Target, the putative Se/S carrier protein-like domain-containing protein from Eubacteriales: MDCLGIMESGNYVYKLCSILEKKGYVFEVVSVPCHIAKSGCGYCLKFPEEYMDLVVNEAYVNKMPILEIYQVKPGFKKNKYTLIK

Starting antibody Fv, numbered sequentially along each chain: VH: QVQLQESGPGLVKPSETLSLTCTVSGGSISGYISSWIRQPPGKGLEWIGYILDSGTANYNPSLKSRVTISVDTAKNQFSLNLNSVTAADTAVYYCARGDTAESPSGVEVLVMGVWGQGTPVTVSS VL: DIVMTQSPLSLPVTPGEPASMSCRSSQSLLHSIVGNLLDWYLQKPGQSPQLLIYLASTRFSGVSDRFSGSGSGTNFTLKISRVEAEDVGVYYCMQALEYPRTFGPGTKVDIK

Computed backbone of the complex, before any changes:
């Protein structure tokens, strides 16, 4: 199951993505879906749920904390999002 | 109808490890969030942590150095280990299964919708 | 950690009459996407907690419509429209905005 990690800024998302890539983890930067977008367009990190501890810990030690985490459940016509943090 | 039942020793000696298991019947833990909560005698509720199917766990910072939660989806069980216990760890321990509940926006939230009956644990010499 | 407080701590009630209790949080529980992340639980004597209300005002499945929740931000209210004997117990609010989840101290509801 995929997760979306919301960060304070798109710059943090790209920086965290780069840090994780240097450690051998290739994750995707995606646009924040409209359902969970707070105040405009932005980017978030998409990662498999089994990597949540890795992503959260790397963000924390680099002073770029993940603010929110959503699970993505694929649906027939649209995705379903669950706020899990 | 989903039911949760805590099991484990009711008496644990100080400095030892408290080990509890929650068994789920009438439903599955797969695709749900599994949580532990405790209540000291005559006091309120304290959230201990949760675990996801993936094995990803989140712990109360007050207990994080001593607590481990694990899940066995094949046995429909999840467990709590609390190391180095003291009298302050005496409590009724509850397990709970998280459900998703819909918000007005259509985005879901987590709720602790099903609880076990609780198991009392005393830490005493 | 978000500190939750409740008042009154003890609430004597008369069957058939309404009852009301309050919950307050040390910071806003309003989430811009999902609403107010405040849940209410009832712990009847000798029983485990049971969920009554989530998102401040939405009744959980199977919960009587005698229970209603309201409020926003830092102030929340649980009401019972007509108290019944089975409503006796301790009512806890819990914030679901961040981890660790934290509970209020409870409002103990007893029959007069």
């Amino acid at each position: 199951m995929d997760c979306l990690g919301i960060m304070e800024s798109g710059n943090y998302v790209y920086k965290l993505c780069s840090i994780l890539e240097k450690k051998g983890y290739v994750f995707e930067v995606v646009s924040v879906p409209c359902h969970i977008a707070k105040s405009g367009c932005g980017y978030c990190l998409k990662f498999p749920e089994e990597y949540m501890d890795l992503v959260v810990n790397e963000a924390y030690v680099n002073k770029m904390p993940i603010l929110e985490i959503y699970q993505v459940k694929p649906g027939f016509k649209k995705n379903k999002y669950t706020l899990i943090k | 109808q989903v039911q949760l039942q805590e099991s484990g020793p009711g008496l644990v000696k100080p400095s030892e490890t408290l080990s509890l298991t929650c068994t789920v019947s009438g439903g599955s833990i797969s695709g749900y969030i599994s949580s532990w909560i405790r209540q000291p005698p005559g006091k309120g509720l304290e959230w201990i942590g949760y675990i996801l199917d993936s094995g990803t766990a989140n712990y109360n910072p007050s207990l994080k150095s001593r607590v481990t939660i694990s899940v066995d989806t094949a046995k429909n069980q999840f467990s709590l280990n609390l190391n180095s216990v003291t009298a302050a760890d005496t409590a009724v321990y509850y397990c709970a299964r998280g459900d998703t509940a819909e918000s007005p926006s259509g985005v879901e939230v987590l709720v602790m919708g099903v609880w076990g009956q609780g198991t009392p644990v005393t830490v005493s010499s | 950690d978000i500190v939750m407080t409740q008042s009154p701590l003890s609430l004597p009630v008369t069957p058939g009459e309404p009852a009301s209790m309050s919950c307050r949080s040390s910071q806003s529980l309003l989430h811009s996407i999902v609403g107010n992340l405040l849940d209410w639980y009832l712990q009847k004597p000798g029983q485990s907690p049971q969920l009554l209300i989530y998102l401040a005002s939405t009744r959980f499945s199977g919960v009587s419509d005698r229970f209603s929740g309201s409020g926003s931000g830092t102030n929340f209210t649980l009401k019972i429209s007509r108290v019944e004997a089975e409503d006796v117990g301790v009512y806890y609010c819990m914030q679901a905005l961040e981890y660790p989840r934290t509970f209020g101290p409870g409002t103990k509801v007893d029959i007069k």

All structures and effects on binding described here are computed, not measured.

## Candidate 1

Light-chain Val34Phe enlarges a CDR-L1 residue that only grazes target Leu83. The candidate ranks far worse than the starting design. No reliable pose emerges, so there are no new contacts to read, though an aromatic ring may simply not fit here.

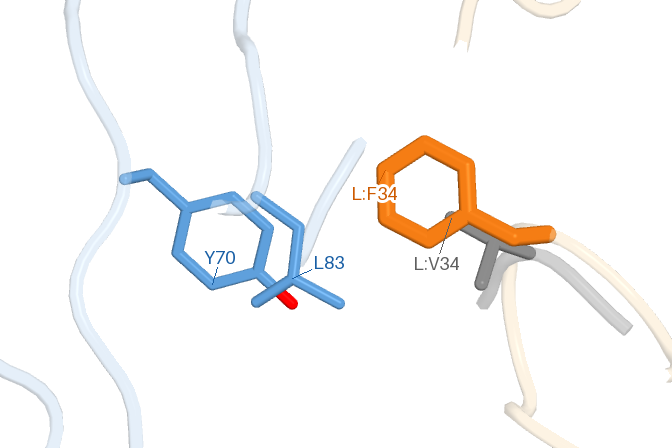
Light-chain Val34Phe overlaid on the earlier pose near target Tyr70 and Leu83, with the old side chain gray, the new one orange and target residues blue. The close-ups each come from a single predicted structure, whose polar contacts are dashed; the text counts only contacts that most of the models share.

## Candidate 2

Heavy-chain Gly106Asp/Glu108Thr alters CDR-H3. The Gly106 backbone hydrogen-bonds to target Lys80. Glu108 forms a salt bridge with target Lys73, contacts Lys80 and Thr82, and pairs its backbone with Tyr81 and Leu83 on a target strand.

Predicted affinity falls. Asp106 trades the Lys80 bond for a hydrogen bond to target His35 and a salt bridge with Lys78. Thr108 keeps the backbone pairing but loses the Lys73 salt bridge. That is a plausible cost, although either substitution could be responsible.

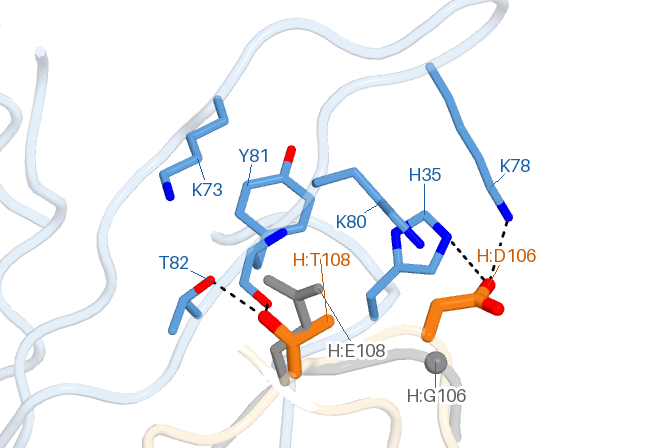
Heavy-chain Gly106Asp/Glu108Thr with target His35, Lys73, Lys78, Lys80, Tyr81 and Thr82.

## Candidate 3

Light-chain Ala96Ser adds a hydroxyl to a CDR-L3 residue with no lasting target contact. The ranking is essentially unchanged. Serine does not engage the target either, and the starting sequence remains the working design.

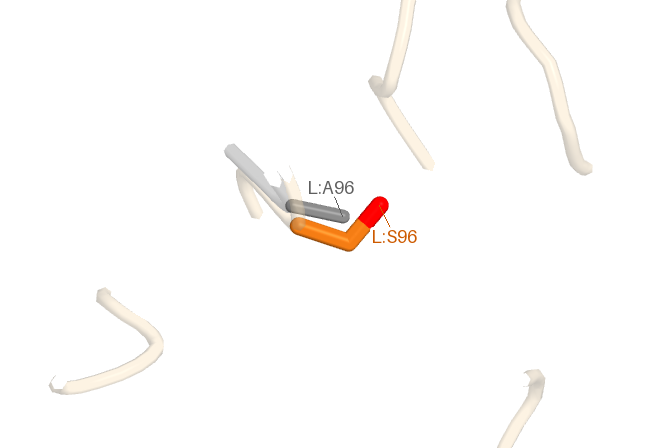
Light-chain Ala96Ser, with no target residue close enough to show.

## Candidate 4

Light-chain Ile33Trp replaces a CDR-L1 side chain that rests against Ile36 in a target loop. The substitution is predicted to diminish binding. Tryptophan spreads across target His35, Ile36 and Ala37 and hydrogen-bonds to the Ile36 backbone, but heavy-chain Val107 loses touch with target His35 and Tyr81. The large ring probably makes its contacts at the expense of CDR-H3.

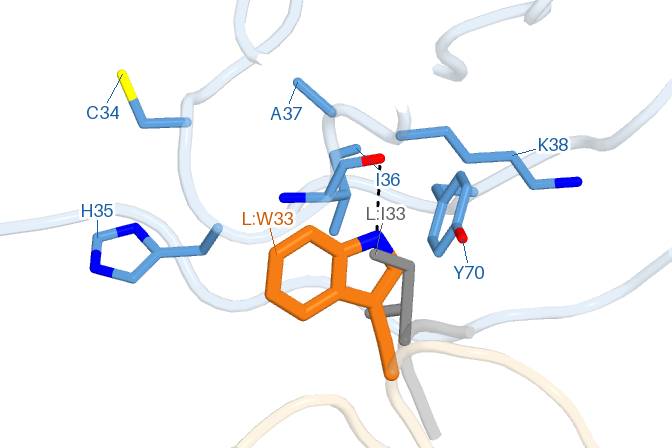
Light-chain Ile33Trp beside target Cys34 through Lys38 and Tyr70.

## Candidate 5

Heavy-chain Ser105His/Glu108Lys changes a serine that brushes target His35 and the glutamate that pairs with the target strand and Lys73. Predicted affinity falls sharply, and the complex has no dependable pose. Placing a positive charge near target Lys73 and Lys80 is the likeliest problem, but His105 may contribute.

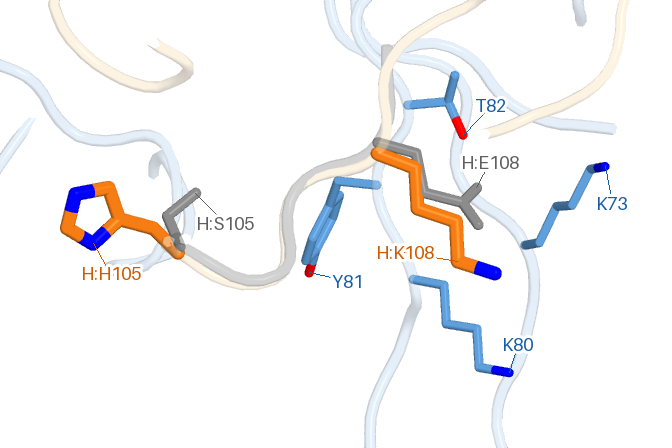
Heavy-chain Ser105His/Glu108Lys with target Lys73, Lys80, Tyr81 and Thr82.

## Candidate 6

This candidate carries heavy-chain Val107Thr/light-chain Ile33Met. Val107 nestles against target His35, Tyr70 and Tyr81, while Ile33 touches target Ile36.

It ranks far worse. Thr107 retains only Tyr70, and Met33 now reaches His35 as well as Ile36. Threonine has valine's shape but brings a hydroxyl to a largely aromatic patch, which may be unfavorable. Methionine could also be intruding on His35, as tryptophan seems to in candidate 4.

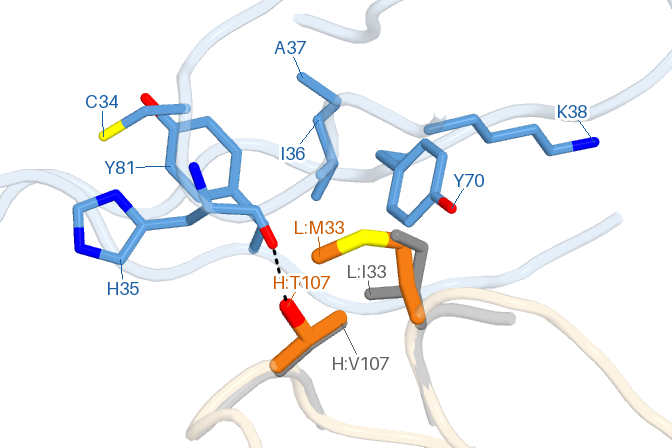
Heavy-chain Val107Thr/light-chain Ile33Met with target Cys34 through Lys38, Tyr70 and Tyr81.

## Candidate 7

Heavy-chain Gly98Tyr adds a ring at the base of CDR-H3, where glycine has no stable target contact. Predicted affinity rises, and this becomes the working design. Tyrosine makes no steady contact either, and light-chain His31 stops packing against target Glu68, so the contacts do not explain the gain. Replacing a flexible glycine may steady the long loop.

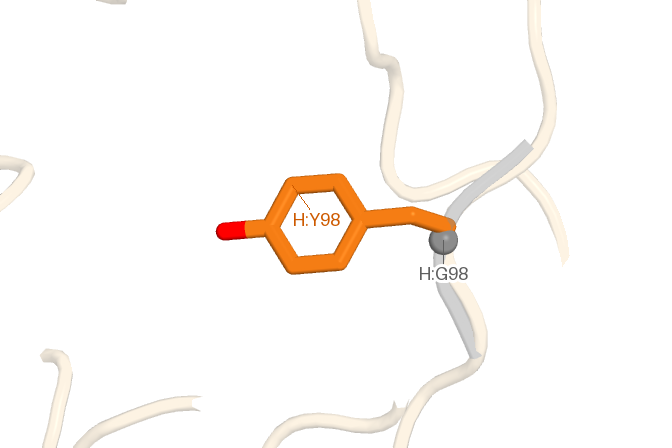
Heavy-chain Gly98Tyr, with no target residue within drawing distance.

## Candidate 8

Heavy-chain Leu52Ser/Tyr98Gln shrinks a CDR-H2 leucine lying against target Glu49 and Met52 and replaces the new tyrosine, which has no steady target contact.

The pair ranks worse than the working design. Ser52 hydrogen-bonds to target Glu49 but gives up the packing, and Gln98 stays off the target. Heavy-chain Ile33 and light-chain Tyr99 both lose contact with target Ile84. The cost could be lost nonpolar surface at position 52, lost loop support at position 98, or both.

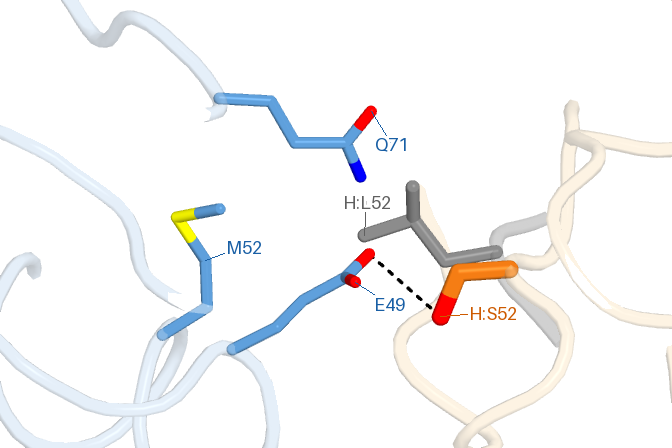
Heavy-chain Leu52Ser with target Glu49, Met52 and Gln71.

## Candidate 9

Heavy-chain Leu110Lys puts a charge on a CDR-H3 residue that sits against target Thr82 and Ile84. Predicted affinity falls. Lysine keeps that packing and hydrogen-bonds to target Gln71, but its amine lies near target Lys73, and repulsion probably outweighs the new bond. Light-chain Tyr99 also loses its hydrogen bond to the target Ile84 backbone.

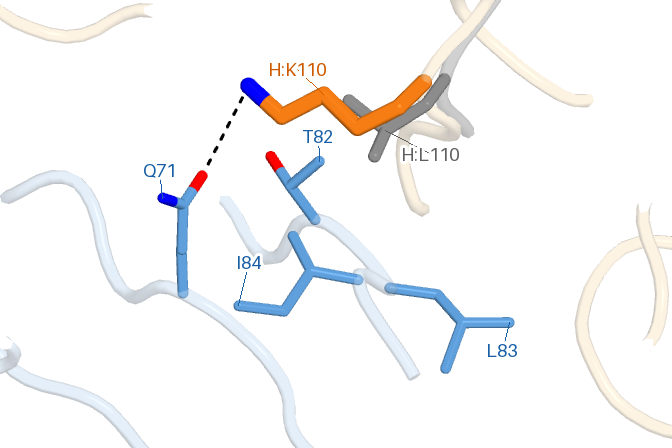
Heavy-chain Leu110Lys with target Gln71, Thr82, Leu83 and Ile84.

## Candidate 10

Heavy-chain Ser34Trp/Leu52Phe introduces aromatics at a CDR-H1 serine with no persistent target contact and at the leucine touching target Glu49 and Met52.

The pair is predicted to boost binding and joins the working design. Phe52 keeps leucine's partners and extends to target Ile84, which heavy-chain Ile33 and light-chain Tyr99 release. Heavy-chain Ser54 and Thr56 gain hydrogen bonds to target Glu49. The phenyl ring plausibly spans the nonpolar surface between Met52 and Ile84. Trp34 makes no steady target contact but could help from within the antibody, so the credit cannot be divided.

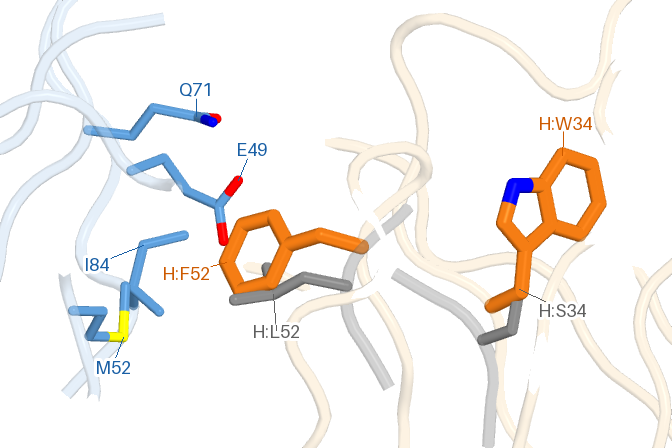
Heavy-chain Ser34Trp/Leu52Phe with target Glu49, Met52, Gln71 and Ile84.

## Candidate 11

Heavy-chain Ser103Ala removes a hydroxyl from a CDR-H3 residue that does not engage the target. Predicted affinity holds level, and the working design keeps serine. Alanine also stays clear of the target. Light-chain Tyr99 regains its bond to the target Ile84 backbone, with no evident benefit.

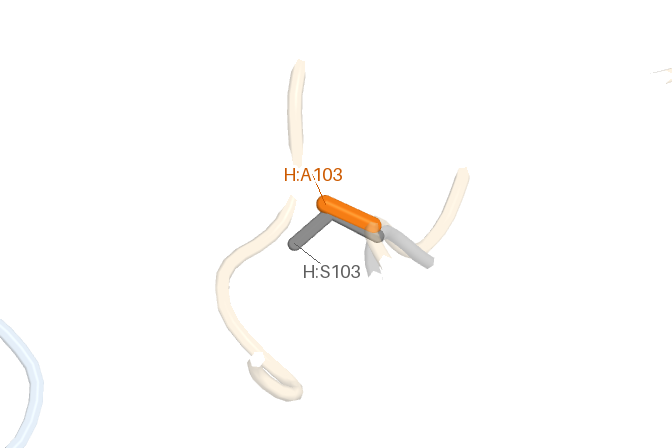
Heavy-chain Ser103Ala, with no target residue near enough to appear.

## Candidate 12

Heavy-chain Tyr50Thr/Gly106Pro replaces a CDR-H2 tyrosine in slight contact with target Ile84 and the glycine whose backbone bonds to target Lys80.

The candidate ranks far worse. Thr50 makes no steady contact, and Pro106 leans on target His35 instead of bonding to Lys80. Heavy-chain Glu102 loses its salt bridge with Lys80, and heavy-chain Phe52 and Thr56 lose contacts with target Glu49. Proline may force CDR-H3 into an unsuitable shape, while removing the tyrosine may unsettle CDR-H2.

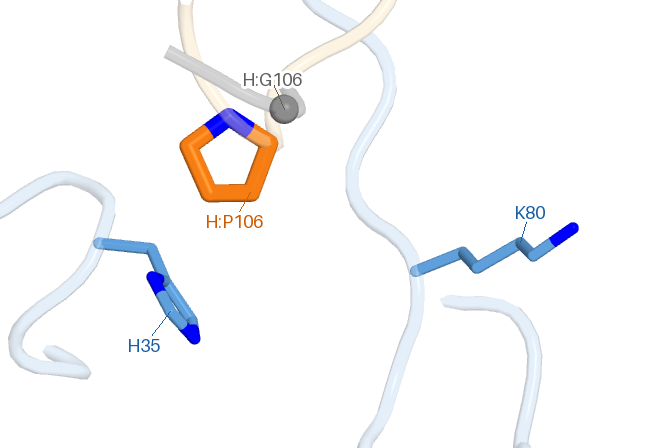
Heavy-chain Gly106Pro with target His35 and Lys80.

## Candidate 13

Heavy-chain Phe52Met/light-chain Tyr99Trp exchanges the ring covering target Glu49, Met52 and Ile84, along with a CDR-L3 tyrosine resting on target Lys85.

It ranks about the same and is not carried forward. The heavy-chain methionine keeps target Glu49 and Met52 but not Ile84. Trp99 stays on Lys85 and hydrogen-bonds to the Ile84 backbone. Both positions may tolerate similar bulky side chains, or a gain at one may offset a loss at the other.

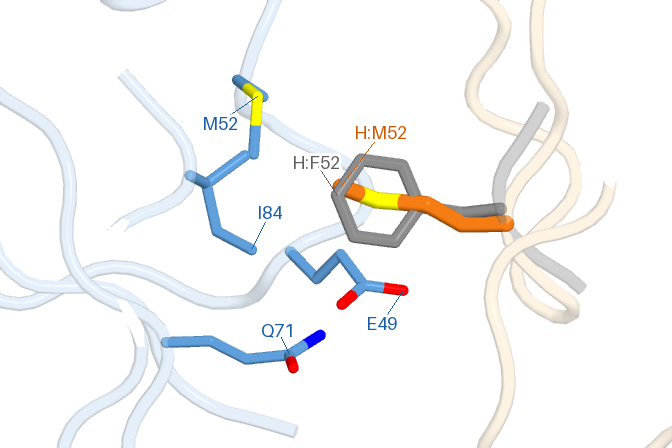
Heavy-chain Phe52Met with target Glu49, Met52, Gln71 and Ile84.

## Candidate 14

Heavy-chain Thr56Val/Ala101Pro changes a CDR-H2 threonine that hydrogen-bonds to target Glu49 and a CDR-H3 alanine with no regular target contact.

Predicted affinity rises, and the working design takes both substitutions. Val56 gives up the hydrogen bond and packs against target Glu49, Glu50 and Met52. Pro101 stays off the target, but neighboring heavy-chain Thr100 now bonds to target Lys73 and touches Thr82. Light-chain Tyr99 recovers its bond to target Ile84, while heavy-chain Gly106 loses its bond to target Lys80. Added nonpolar packing and a stiffer CDR-H3 are both plausible causes.

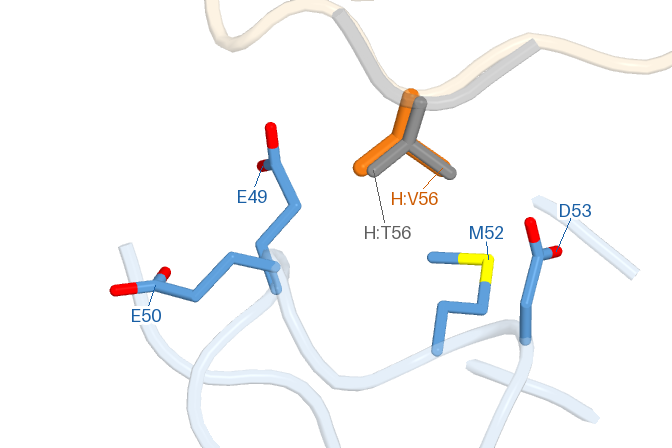
Heavy-chain Thr56Val with target Glu49, Glu50, Met52 and Asp53.

## Candidate 15

Heavy-chain Phe52Tyr/Val107Phe adds a hydroxyl to the ring on target Glu49, Met52 and Ile84 and enlarges the valine on target His35 and Tyr70.

The combination is predicted to diminish binding greatly. Tyr52 loses Ile84, while Phe107 adds target Ile36 and Tyr81. Light-chain Ile33 and Tyr99 lose contacts with target Lys38 and Ile84, respectively, and heavy-chain Val56 leaves target Glu49. Phe107 may wedge the partners apart, and the Tyr52 hydroxyl may suit its nonpolar surroundings poorly.

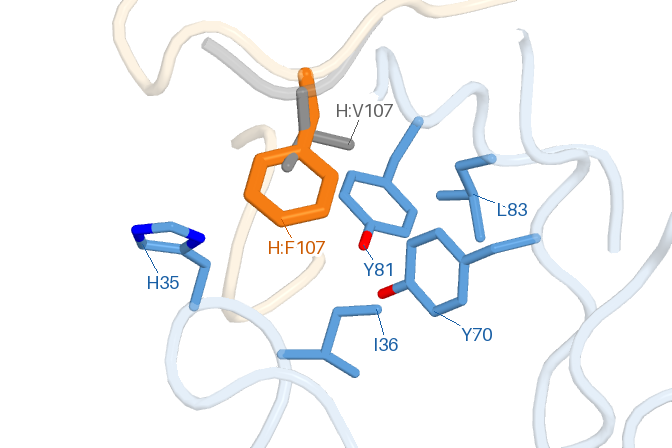
Heavy-chain Val107Phe with target His35, Ile36, Tyr70, Tyr81 and Leu83.

## Candidate 16

Heavy-chain Leu110Phe enlarges the leucine against target Thr82 and Ile84. It ranks worse. The ring adds target Leu83, but light-chain Tyr99 loses its hold on target Ile84 and Lys85, and heavy-chain Val56 slips off target Glu49. The extra bulk seems to displace other parts of the interface.

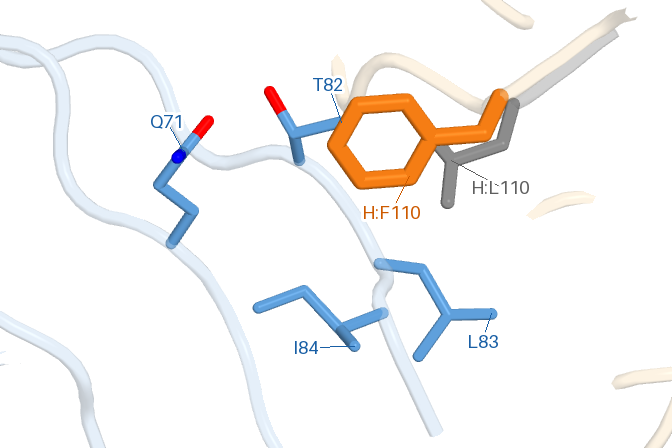
Heavy-chain Leu110Phe with target Gln71, Thr82, Leu83 and Ile84.

## Final design

Candidate 14 is the best overall and ranks far better than the start, with a confidently predicted interface. It carries heavy-chain Ser34Trp/Leu52Phe/Thr56Val/Gly98Tyr/Ala101Pro and an unchanged light chain.

Final sequence: VH: QVQLQESGPGLVKPSETLSLTCTVSGGSISGYIWSWIRQPPGKGLEWIGYIFDSGVANYNPSLKSRVTISVDTAKNQFSLNLNSVTAADTAVYYCARYDTPESPSGVEVLVMGVWGQGTPVTVSS VL: DIVMTQSPLSLPVTPGEPASMSCRSSQSLLHSIVGNLLDWYLQKPGQSPQLLIYLASTRFSGVSDRFSGSGSGTNFTLKISRVEAEDVGVYYCMQALEYPRTFGPGTKVDIK

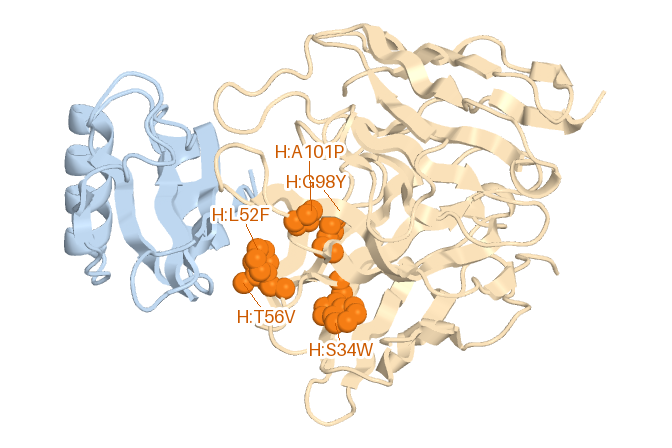
The final complex, with the target pale blue, the binder pale orange and the substituted side chains as orange spheres.

## What the predictions favor

The modelled interface centers on the target's C-terminal strand. Heavy-chain Glu108 pairs its backbone with target Tyr81 and Leu83, and acidic side chains at heavy-chain 108 and 102 meet target Lys73 and Lys80. Heavy-chain Thr100 adds a hydrogen bond to Lys73. The predictions favor keeping these acids and avoiding positive charge nearby.

Medium-sized aliphatic residues suit the flanks: heavy-chain Val107 on target His35 and Tyr70, heavy-chain Leu110 on target Thr82 and Ile84, and light-chain Ile33 on target Ile36 and Lys38. Every candidate with a large aromatic at one of these positions, or at light-chain 34, ranks worse, even when the ring itself touches more of the target. Light-chain His31 bonds to target Glu68, and an aromatic at light-chain 99 covers target Lys85.

Around target Glu49 and Met52, the favored arrangement is nonpolar, with phenylalanine or perhaps methionine at heavy-chain 52 and valine at 56, while heavy-chain Ser54 supplies a hydrogen bond to Glu49. These preferences come from paired substitutions and are less certain.

Positions off the interface also matter. Heavy-chain Tyr98 improves the ranking by itself, and Trp34 and Pro101 belong to improving pairs, possibly by supporting the loops. Heavy-chain 106 is more safely left as glycine, since both candidates that replace it rank worse.